# Reading a minibinder interface, change by change

The target is an NTP pyrophosphohydrolase from Oceanospirillales, of the group that includes oxidative damage repair enzymes.

Target sequence, possibly a single domain: MKFESGDKRFKFRSVAVIIHNGHVLLHKVVKGDFWALPGGKVEFFEFSHTTLIRELEEELGVAANIVRPLWFVEDFYARGGVKSHEIATYYLTTLQDPNAIPFGQDVRGLEQDVNIVFRWVKLADVASLNLWPQFLKERLTALPQEVEFIHINELK

Starting minibinder: MTLEEIIQLVRSLEAKARAELAKAEAMGEKGKRGVRLFKRLLDALDDFEDYLYRYVKGASPAQLARLYAYYQAYEEEDQKIRATAERDYHQ

Structure prediction before any mutation:
């Protein structure tokens, strides 16, 4: 969900960390070089883990299982004249059939009118990507056993 | 073209996509695909705008040209989604 009030914005997202055979599932705009984890905005009265089941079905037509929470991220950043306060919940997630998304190629989302591709990326290679948010570059290779709270303040 | 001009183009496209989302929402069953597609486009544009503000510092003319090309790709997707939605309204 996303709300704006004057010069302030609130945003609540849920994010899936999907790891299979030493690879993480990422997505980007087809022509872009800006990588992110799959996920989406949490809807009203939707649990943040339910968001991921819905988004993966809608984007890829795949069924997923939520394994456990990894991170609760609170992030403050500027967006022009607007200050953003974002909450993002990260879940370790598995696909019921990970072979539905083949290795070694870009996979278009179900809706060809949105120019998004998905790709399995080797965990060893994520540090070299333009991956957002940047904390993932170091943390995707060493997932926490218990949920961690991460606080990022980019307002200065 | 400046980074601020690219940002304003993205914001203008967001406003247009929001108007189309509202139109699709009013179309009931015939608007269901349009609602899903415009919501997804708006999410992608929101992420792109965040990226422009957070990570693009001191952009060179070459970087600005690439960022403008990314904007143009989203503009093209908006046009395709709009055409798809209009066909659904009139089937």
């Amino acid at each position: 969900m996303k709300f704006e009030s004057g010069d302030k914005r609130f945003k609540f997202r849920s994010v899936a960390v999907i790891i299979h055979n030493g690879h993480v599932l990422l997505h980007k705009v087809v022509k872009g070089d800006f990588w992110a984890l799959p996920g989406g905005k949490v809807e009203f009265f939707e649990f943040s883990h339910t968001t991921l089941i819905r988004e993966l079905e809608e984007e890829l037509g795949v069924a997923a299982n939520i394994v456990r929470p990894l991170w609760f991220v609170e992030d403050f950043y500027a967006r022009g004249g607007v200050k953003s306060h974002e909450i993002a919940t990260y879940y370790l997630t598995t696909l019921q059939d990970p072979n539905a998304i083949p290795f070694g190629q870009d996979v278009r989302g179900l809706e060809q009118d949105v120019n998004i591709v998905f790709r399995w990326v080797k965990l060893a290679d994520v540090a070299s990507l333009n991956l957002w948010p940047q904390f993932l570059k170091e943390r995707l290779t060493a997932l926490p056993q218990e949920v961690e709270f991460i606080h990022i303040n980019e307002l200065k | 073209m400046t980074l601020e001009e690219i940002i304003q183009l993205v914001r203008s496209l967001e406003a247009k996509a929001r108007a189309e989302l509202a139109k699709a929402e009013a179309m009931g069953e015939k608007g269901k695909r349009g609602v899903r597609l415009f919501k997804r486009l708006l999410d992608a544009l929101d992420d792109f705008e965040d990226y422009l503000y957070r990570y693009v510092k001191g952009a060179s003319p070459a970087q600005l040209a690439r960022l403008y090309a990314y904007y143009q790709a989203y503009e093209e997707e908006d046009q395709k989604i709009r055409a798809t939605a209009e066909r659904d309204y009139h089937q």

Every structure here is computed rather than measured, so each effect on binding is a prediction too.

## D50W

The first candidate puts tryptophan in place of D50, on the binder's helix 2. This aspartate forms salt bridges with the target's R9, K11 and R79, and hydrogen-bonds to its Y77.

The predicted consequence is that binding worsens sharply. The binder no longer docks convincingly, probably because a bulky, neutral ring cannot satisfy that cluster of positive charges. The starting design remains the running best.

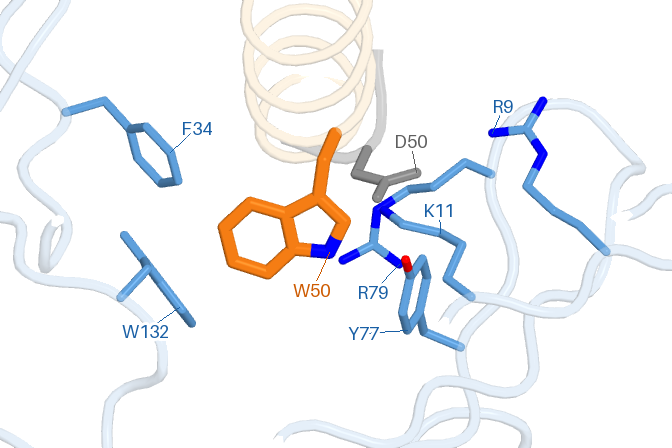
D50W near target R9, K11, Y77 and R79, with the old side chain in gray, the new one in orange and target residues in blue. In every panel, a dashed line is a polar contact in that particular model; the text counts only contacts that most of the models share.

## L41I

Binder L41, also on helix 2, only grazes target V114. Here it becomes its isomer, isoleucine.

As for L41I, predicted binding suffers badly, and no reliable binding position emerges. So faint a contact does not explain the loss, though isoleucine's branching near the backbone might disturb the binder's own packing.

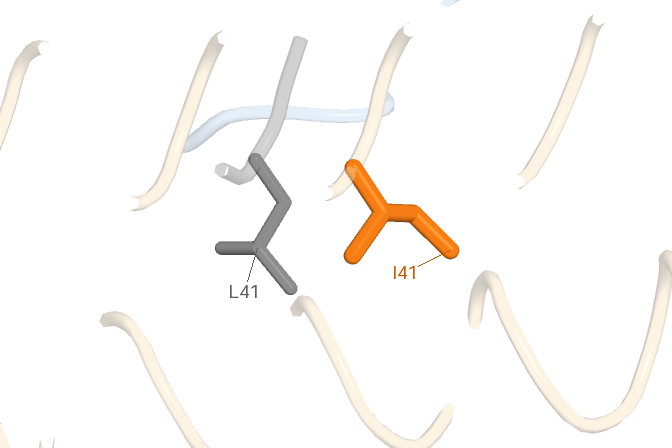
L41I, with no target residue close enough to be drawn.

## D50Q

Glutamine now replaces binder D50, the acid paired with target R9, K11 and R79.

The substitution greatly reduces predicted affinity and leaves the binder's placement uncertain. Glutamine can hydrogen-bond but is longer and uncharged, which suggests that polarity alone is not enough here.

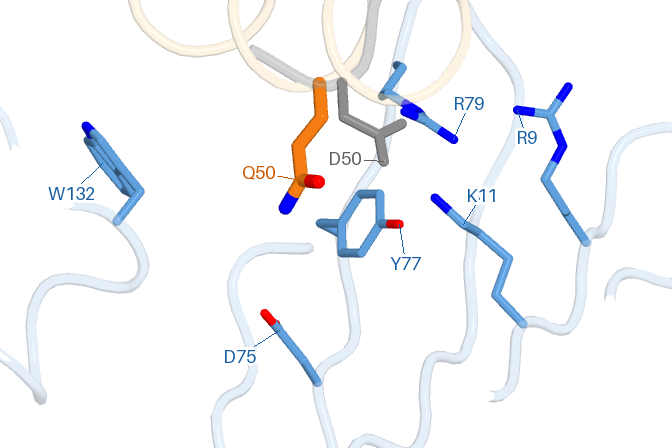
D50Q among target R9, K11, Y77 and R79.

## R40M, Y55G and Y70N

This candidate combines three binder changes. On helix 2, R40 pairs with target E58 and Y55 rests on target W132. On helix 3, Y70 lies against target K31 and G32 and hydrogen-bonds to D33.

Together, the changes seem to hurt modelled binding severely, and no well-defined complex forms. Losing a charge and two aromatic rings could be responsible, as could placing glycine in a helix, but the effects cannot be separated.

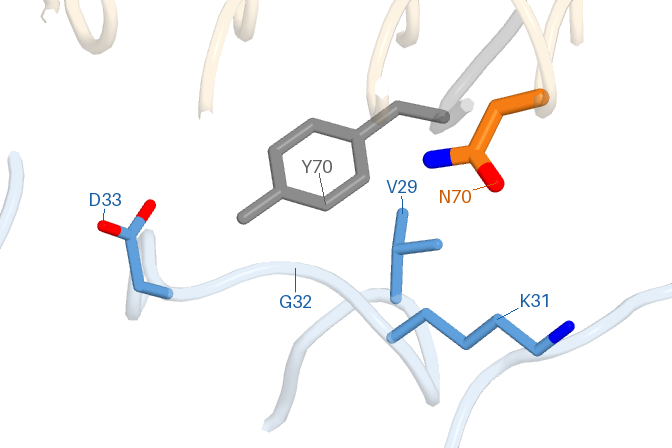
Y70N beside target V29, K31, G32 and D33.

## E77S

Binder E77, on helix 3, becomes serine. The glutamate touches target D113 and V114 and hydrogen-bonds to the V114 backbone, while sitting near the like charge of D113.

The prediction places E77S far below the running best. The binder finds no dependable position, perhaps because this design relies on the glutamate's hold on that target loop.

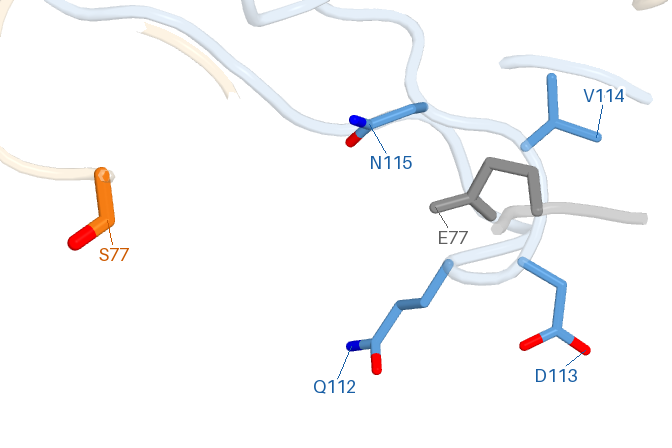
E77S laid onto the earlier design's pose, beside target Q112, D113, V114 and N115.

## K80L

Leucine replaces binder K80, a helix 3 residue with no lasting target contact.

For K80L, computed binding worsens greatly, and the docking becomes uncertain. The contacts offer no explanation.

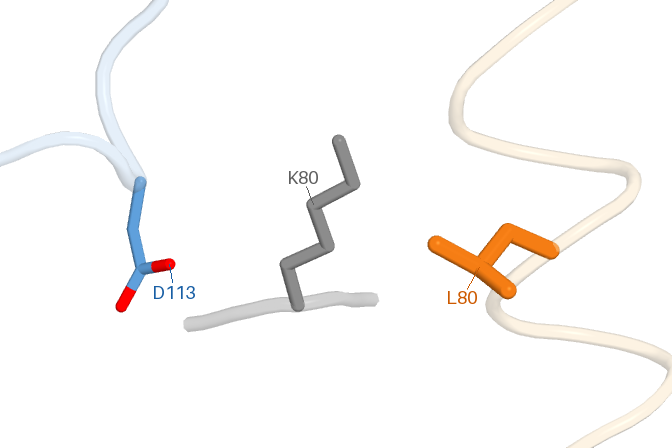
K80L laid onto the earlier design's pose, near target D113.

## D46S

Binder D46, one turn from D50 on helix 2, forms salt bridges with target K2, R9, K11 and R79. This candidate makes it a serine.

Predicted binding suffers heavily, with no settled arrangement of the two proteins. A short, neutral hydroxyl is probably a poor substitute for a carboxylate among these basic side chains.

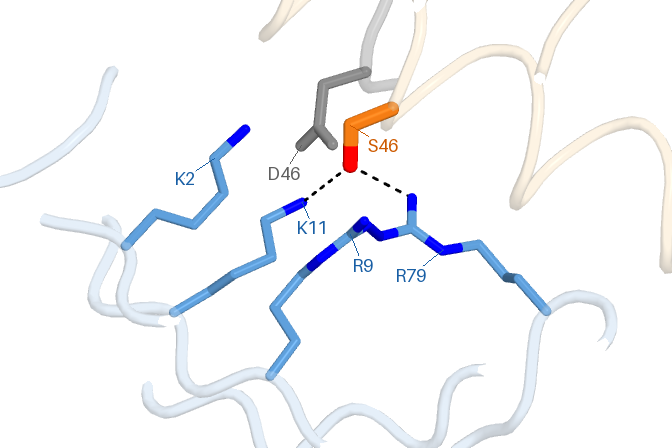
D46S with target K2, R9, K11 and R79.

## A44L

Binder A44, on helix 2, has no consistent contact with the target. It becomes leucine.

The substitution enhances predicted affinity. L44 reaches target I116, and binder E77 gains a hydrogen bond to target N115. The larger side chain plausibly fills a gap beside a hydrophobic partner. A44L is carried forward as the running best.

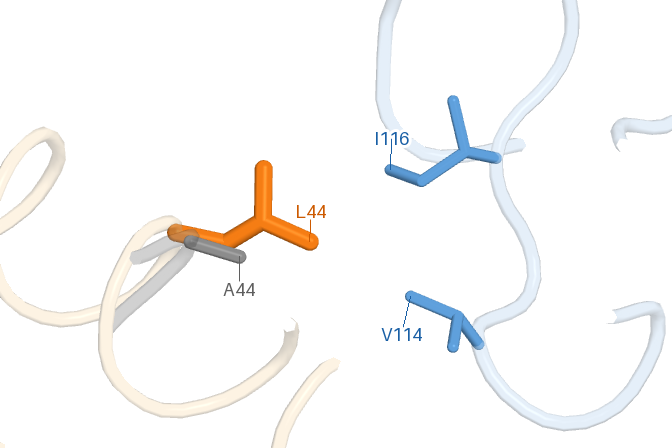
A44L next to target V114 and I116.

## L37F

Next, phenylalanine replaces binder L37, which leans on target E111 from helix 2.

Modelling suggests that this hurts binding considerably. F37 merely brushes target D113, while binder E77 loses its bond to the target's V114 backbone and binder I81 loses contact with D113. The rigid ring may fit poorly against this loop.

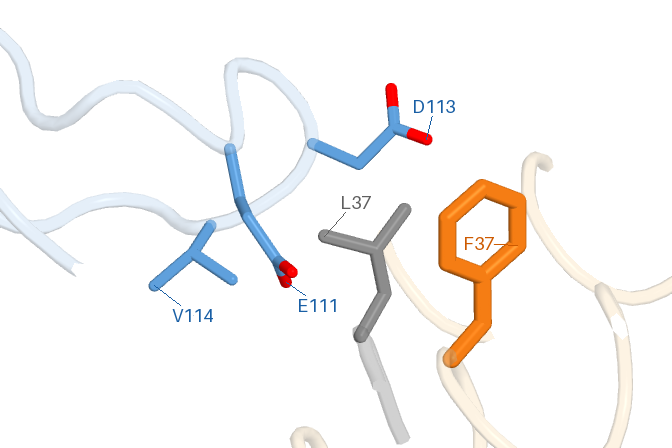
L37F near target E111, D113 and V114.

## D50M, Y55L and A73F

These changes involve binder D50, partner of the target's basic cluster, and Y55, which sits on target W132. The third position, A73 on helix 3, lightly touches target V29 and K31.

The candidate lands far below the running best in predicted binding and has no clear docked position. Losing D50 is a likely contributor, given the single changes there, though the other two may add to the damage.

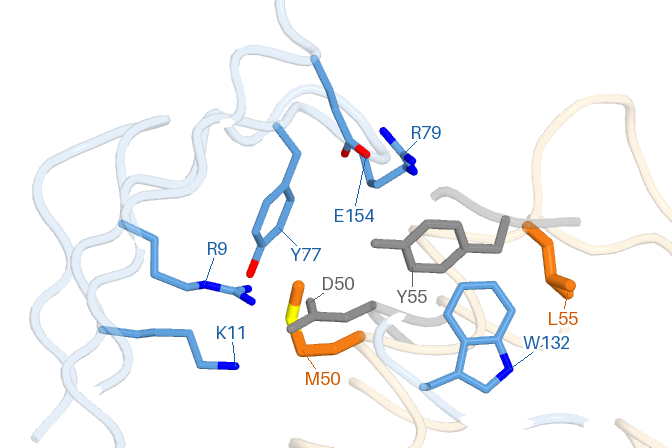
D50M and Y55L with target R9, K11, Y77, R79 and W132.

## D46P, D50R and E77Y

Both binder aspartates that pair with target R9, K11 and R79 change here. So does binder E77, which now hydrogen-bonds to target V114 and N115.

The computed result is much weaker binding, without a trustworthy docking. Arginine probably repels the basic cluster and proline may distort helix 2, but no one change can be singled out.

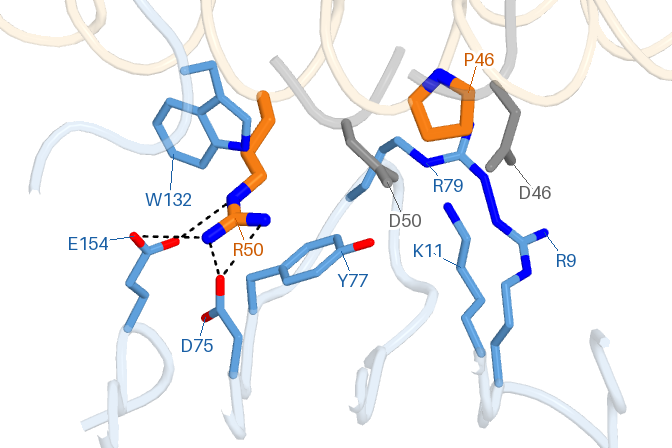
D50R and D46P near target R9, K11, Y77 and R79.

## Y70N

Asparagine replaces binder Y70, this time alone. In the running best, the tyrosine lies along target G32, D33 and F34 and hydrogen-bonds to D33.

With Y70N, predicted binding is essentially unaffected. N70 only skims those residues, and binder I81 loses contact with target D113. The ring appears dispensable in this design despite its contacts, but the change is not kept.

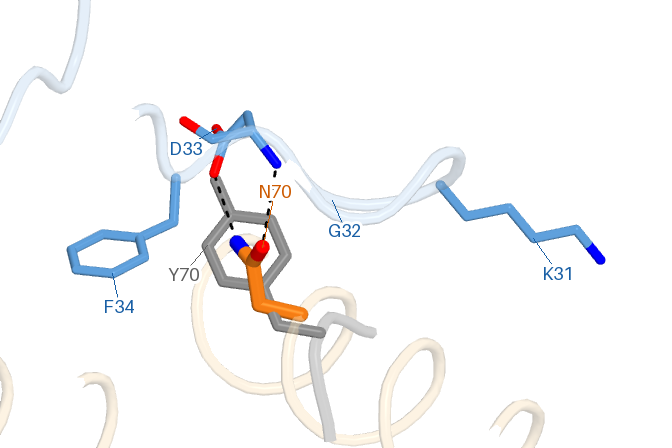
Y70N alongside target K31, G32, D33 and F34.

## R54V

Binder R54, on helix 2, forms salt bridges with target D75 and E154 and rests against Y77. It becomes valine.

The substitution strongly reduces expected affinity. V54 touches target W132 and the binder shifts. Its R11 gains a bond to the target's R79 backbone and its E49 pairs with target R9, but binder E14 and D46 lose their bridges to R79, and D46 also loses R9. The arginine likely helps hold the whole helix in register.

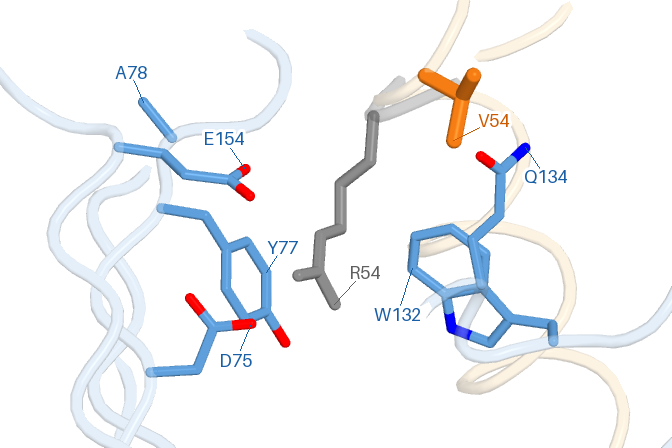
R54V among target D75, Y77, W132 and E154.

## E77S with L44 present

Serine again replaces binder E77, now in the design carrying A44L. Here the glutamate touches and hydrogen-bonds to target V114 and N115.

This time, E77S seems to help predicted binding greatly, and it joins the running best. S77 hydrogen-bonds to the backbone of target D113 and N115 and to the N115 side chain. Binder K80 now meets D113, although it also nears the like charge of target R108.

The two E77S candidates differ only at position 44. Perhaps L44 secures the binder against this stretch of the target, allowing a small serine to bond at close range.

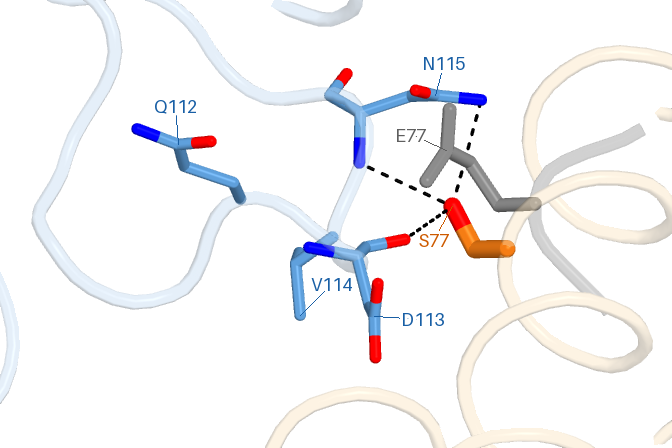
E77S beside target Q112, D113, V114 and N115.

## L37V, E49A and Y70Q

On the binder's helix 2, L37 touches target E111 and E49 pairs with target R79. On helix 3, Y70 contacts target G32 and D33. All three become smaller.

The prediction puts this candidate about level with the running best, and it is not carried forward. V37 still meets E111, A49 hardly reaches R79, and Q70 settles against target V29. Binder R33 gains a salt bridge to E111, while binder R40 loses those to target E55, E58 and E111. Gains and losses may cancel, or these contacts may matter little.

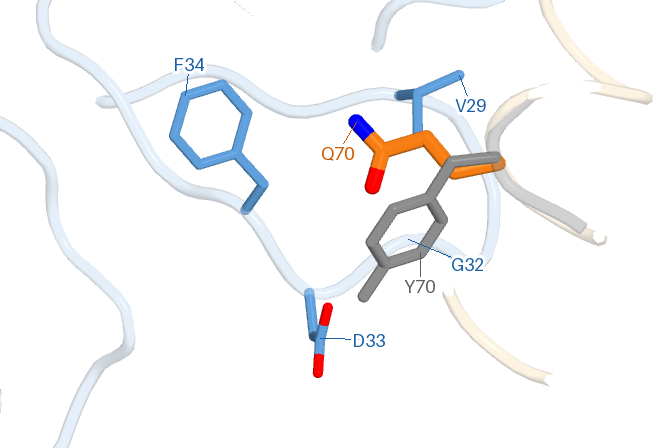
Y70Q with target V29, G32, D33 and F34.

## Y70H, A73S and Y74L

These changes cluster on the binder's helix 3. Y70 contacts target G32 and D33, the A73 backbone hydrogen-bonds to target N115, and Y74 rests on target V29.

For this trio, predicted binding improves, and all three changes are kept. H70 fits against target V29, G32 and F34 while retaining a bond to the D33 backbone. S73 adds hydrogen bonds to the target's V30 backbone and to N115, and L74 maintains contact with V29.

Elsewhere, binder Y51 and Q63 gain bonds to target D33, while binder S77 loses its bond to the N115 side chain and R40 its bridge to target E111. Helix 3 may now fit better between two target loops, though the credit belongs to the set.

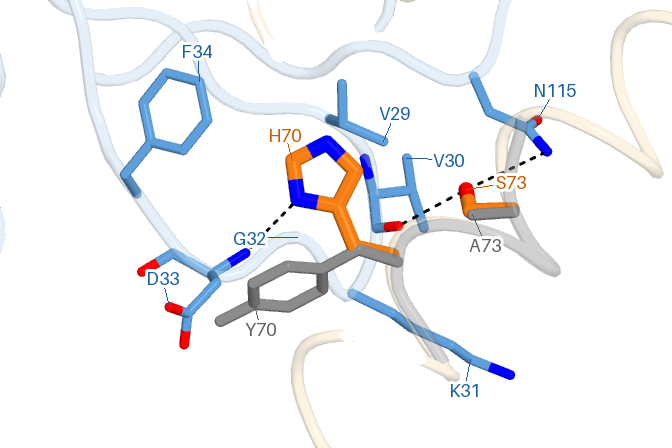
Y70H and A73S among target V29, V30, G32, D33, F34 and N115.

## A44L, Y70H, A73S, Y74L and E77S together

The overall best design carries these five changes. It is predicted to bind far better than the start, and its interface is modelled with confidence.

Its sequence: MTLEEIIQLVRSLEAKARAELAKAEAMGEKGKRGVRLFKRLLDLLDDFEDYLYRYVKGASPAQLARLYAHYQSLEESDQKIRATAERDYHQ

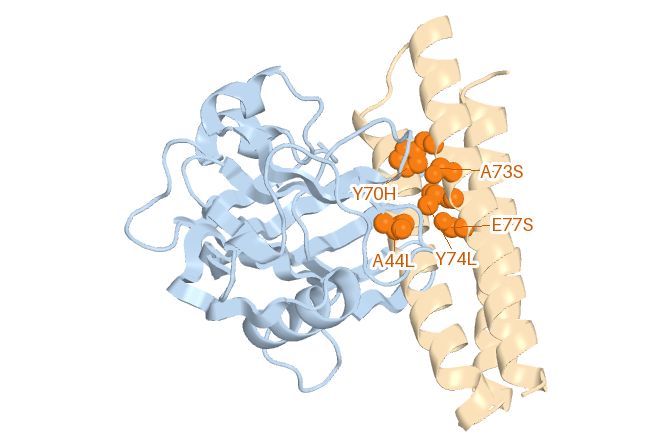
The whole final complex, with the target in pale blue, the binder in pale orange and side chains that differ from the start as orange spheres.

## What this target wants

On the binder's helix 2, the predictions favor aspartates at 46 and 50, facing target R9, K11 and R79, and arginine at 54, reaching target D75 and E154. A hydrophobic leucine at 44 adds contact with target I116.

On helix 3, they favor compact side chains that can hydrogen-bond to the target's loops. Serine suits position 77, but only with L44 present, and H70 and S73 do well in combination with the hydrophobic L74. Position 70 also tolerates smaller polar residues.

The predictions argue against removing the charges at binder positions 46, 50 and 54, or putting a bulky ring at 37. L41 and K80 are also best left alone: both have little or no target contact in the starting design, yet the changes tried there sharply weaken modelled binding.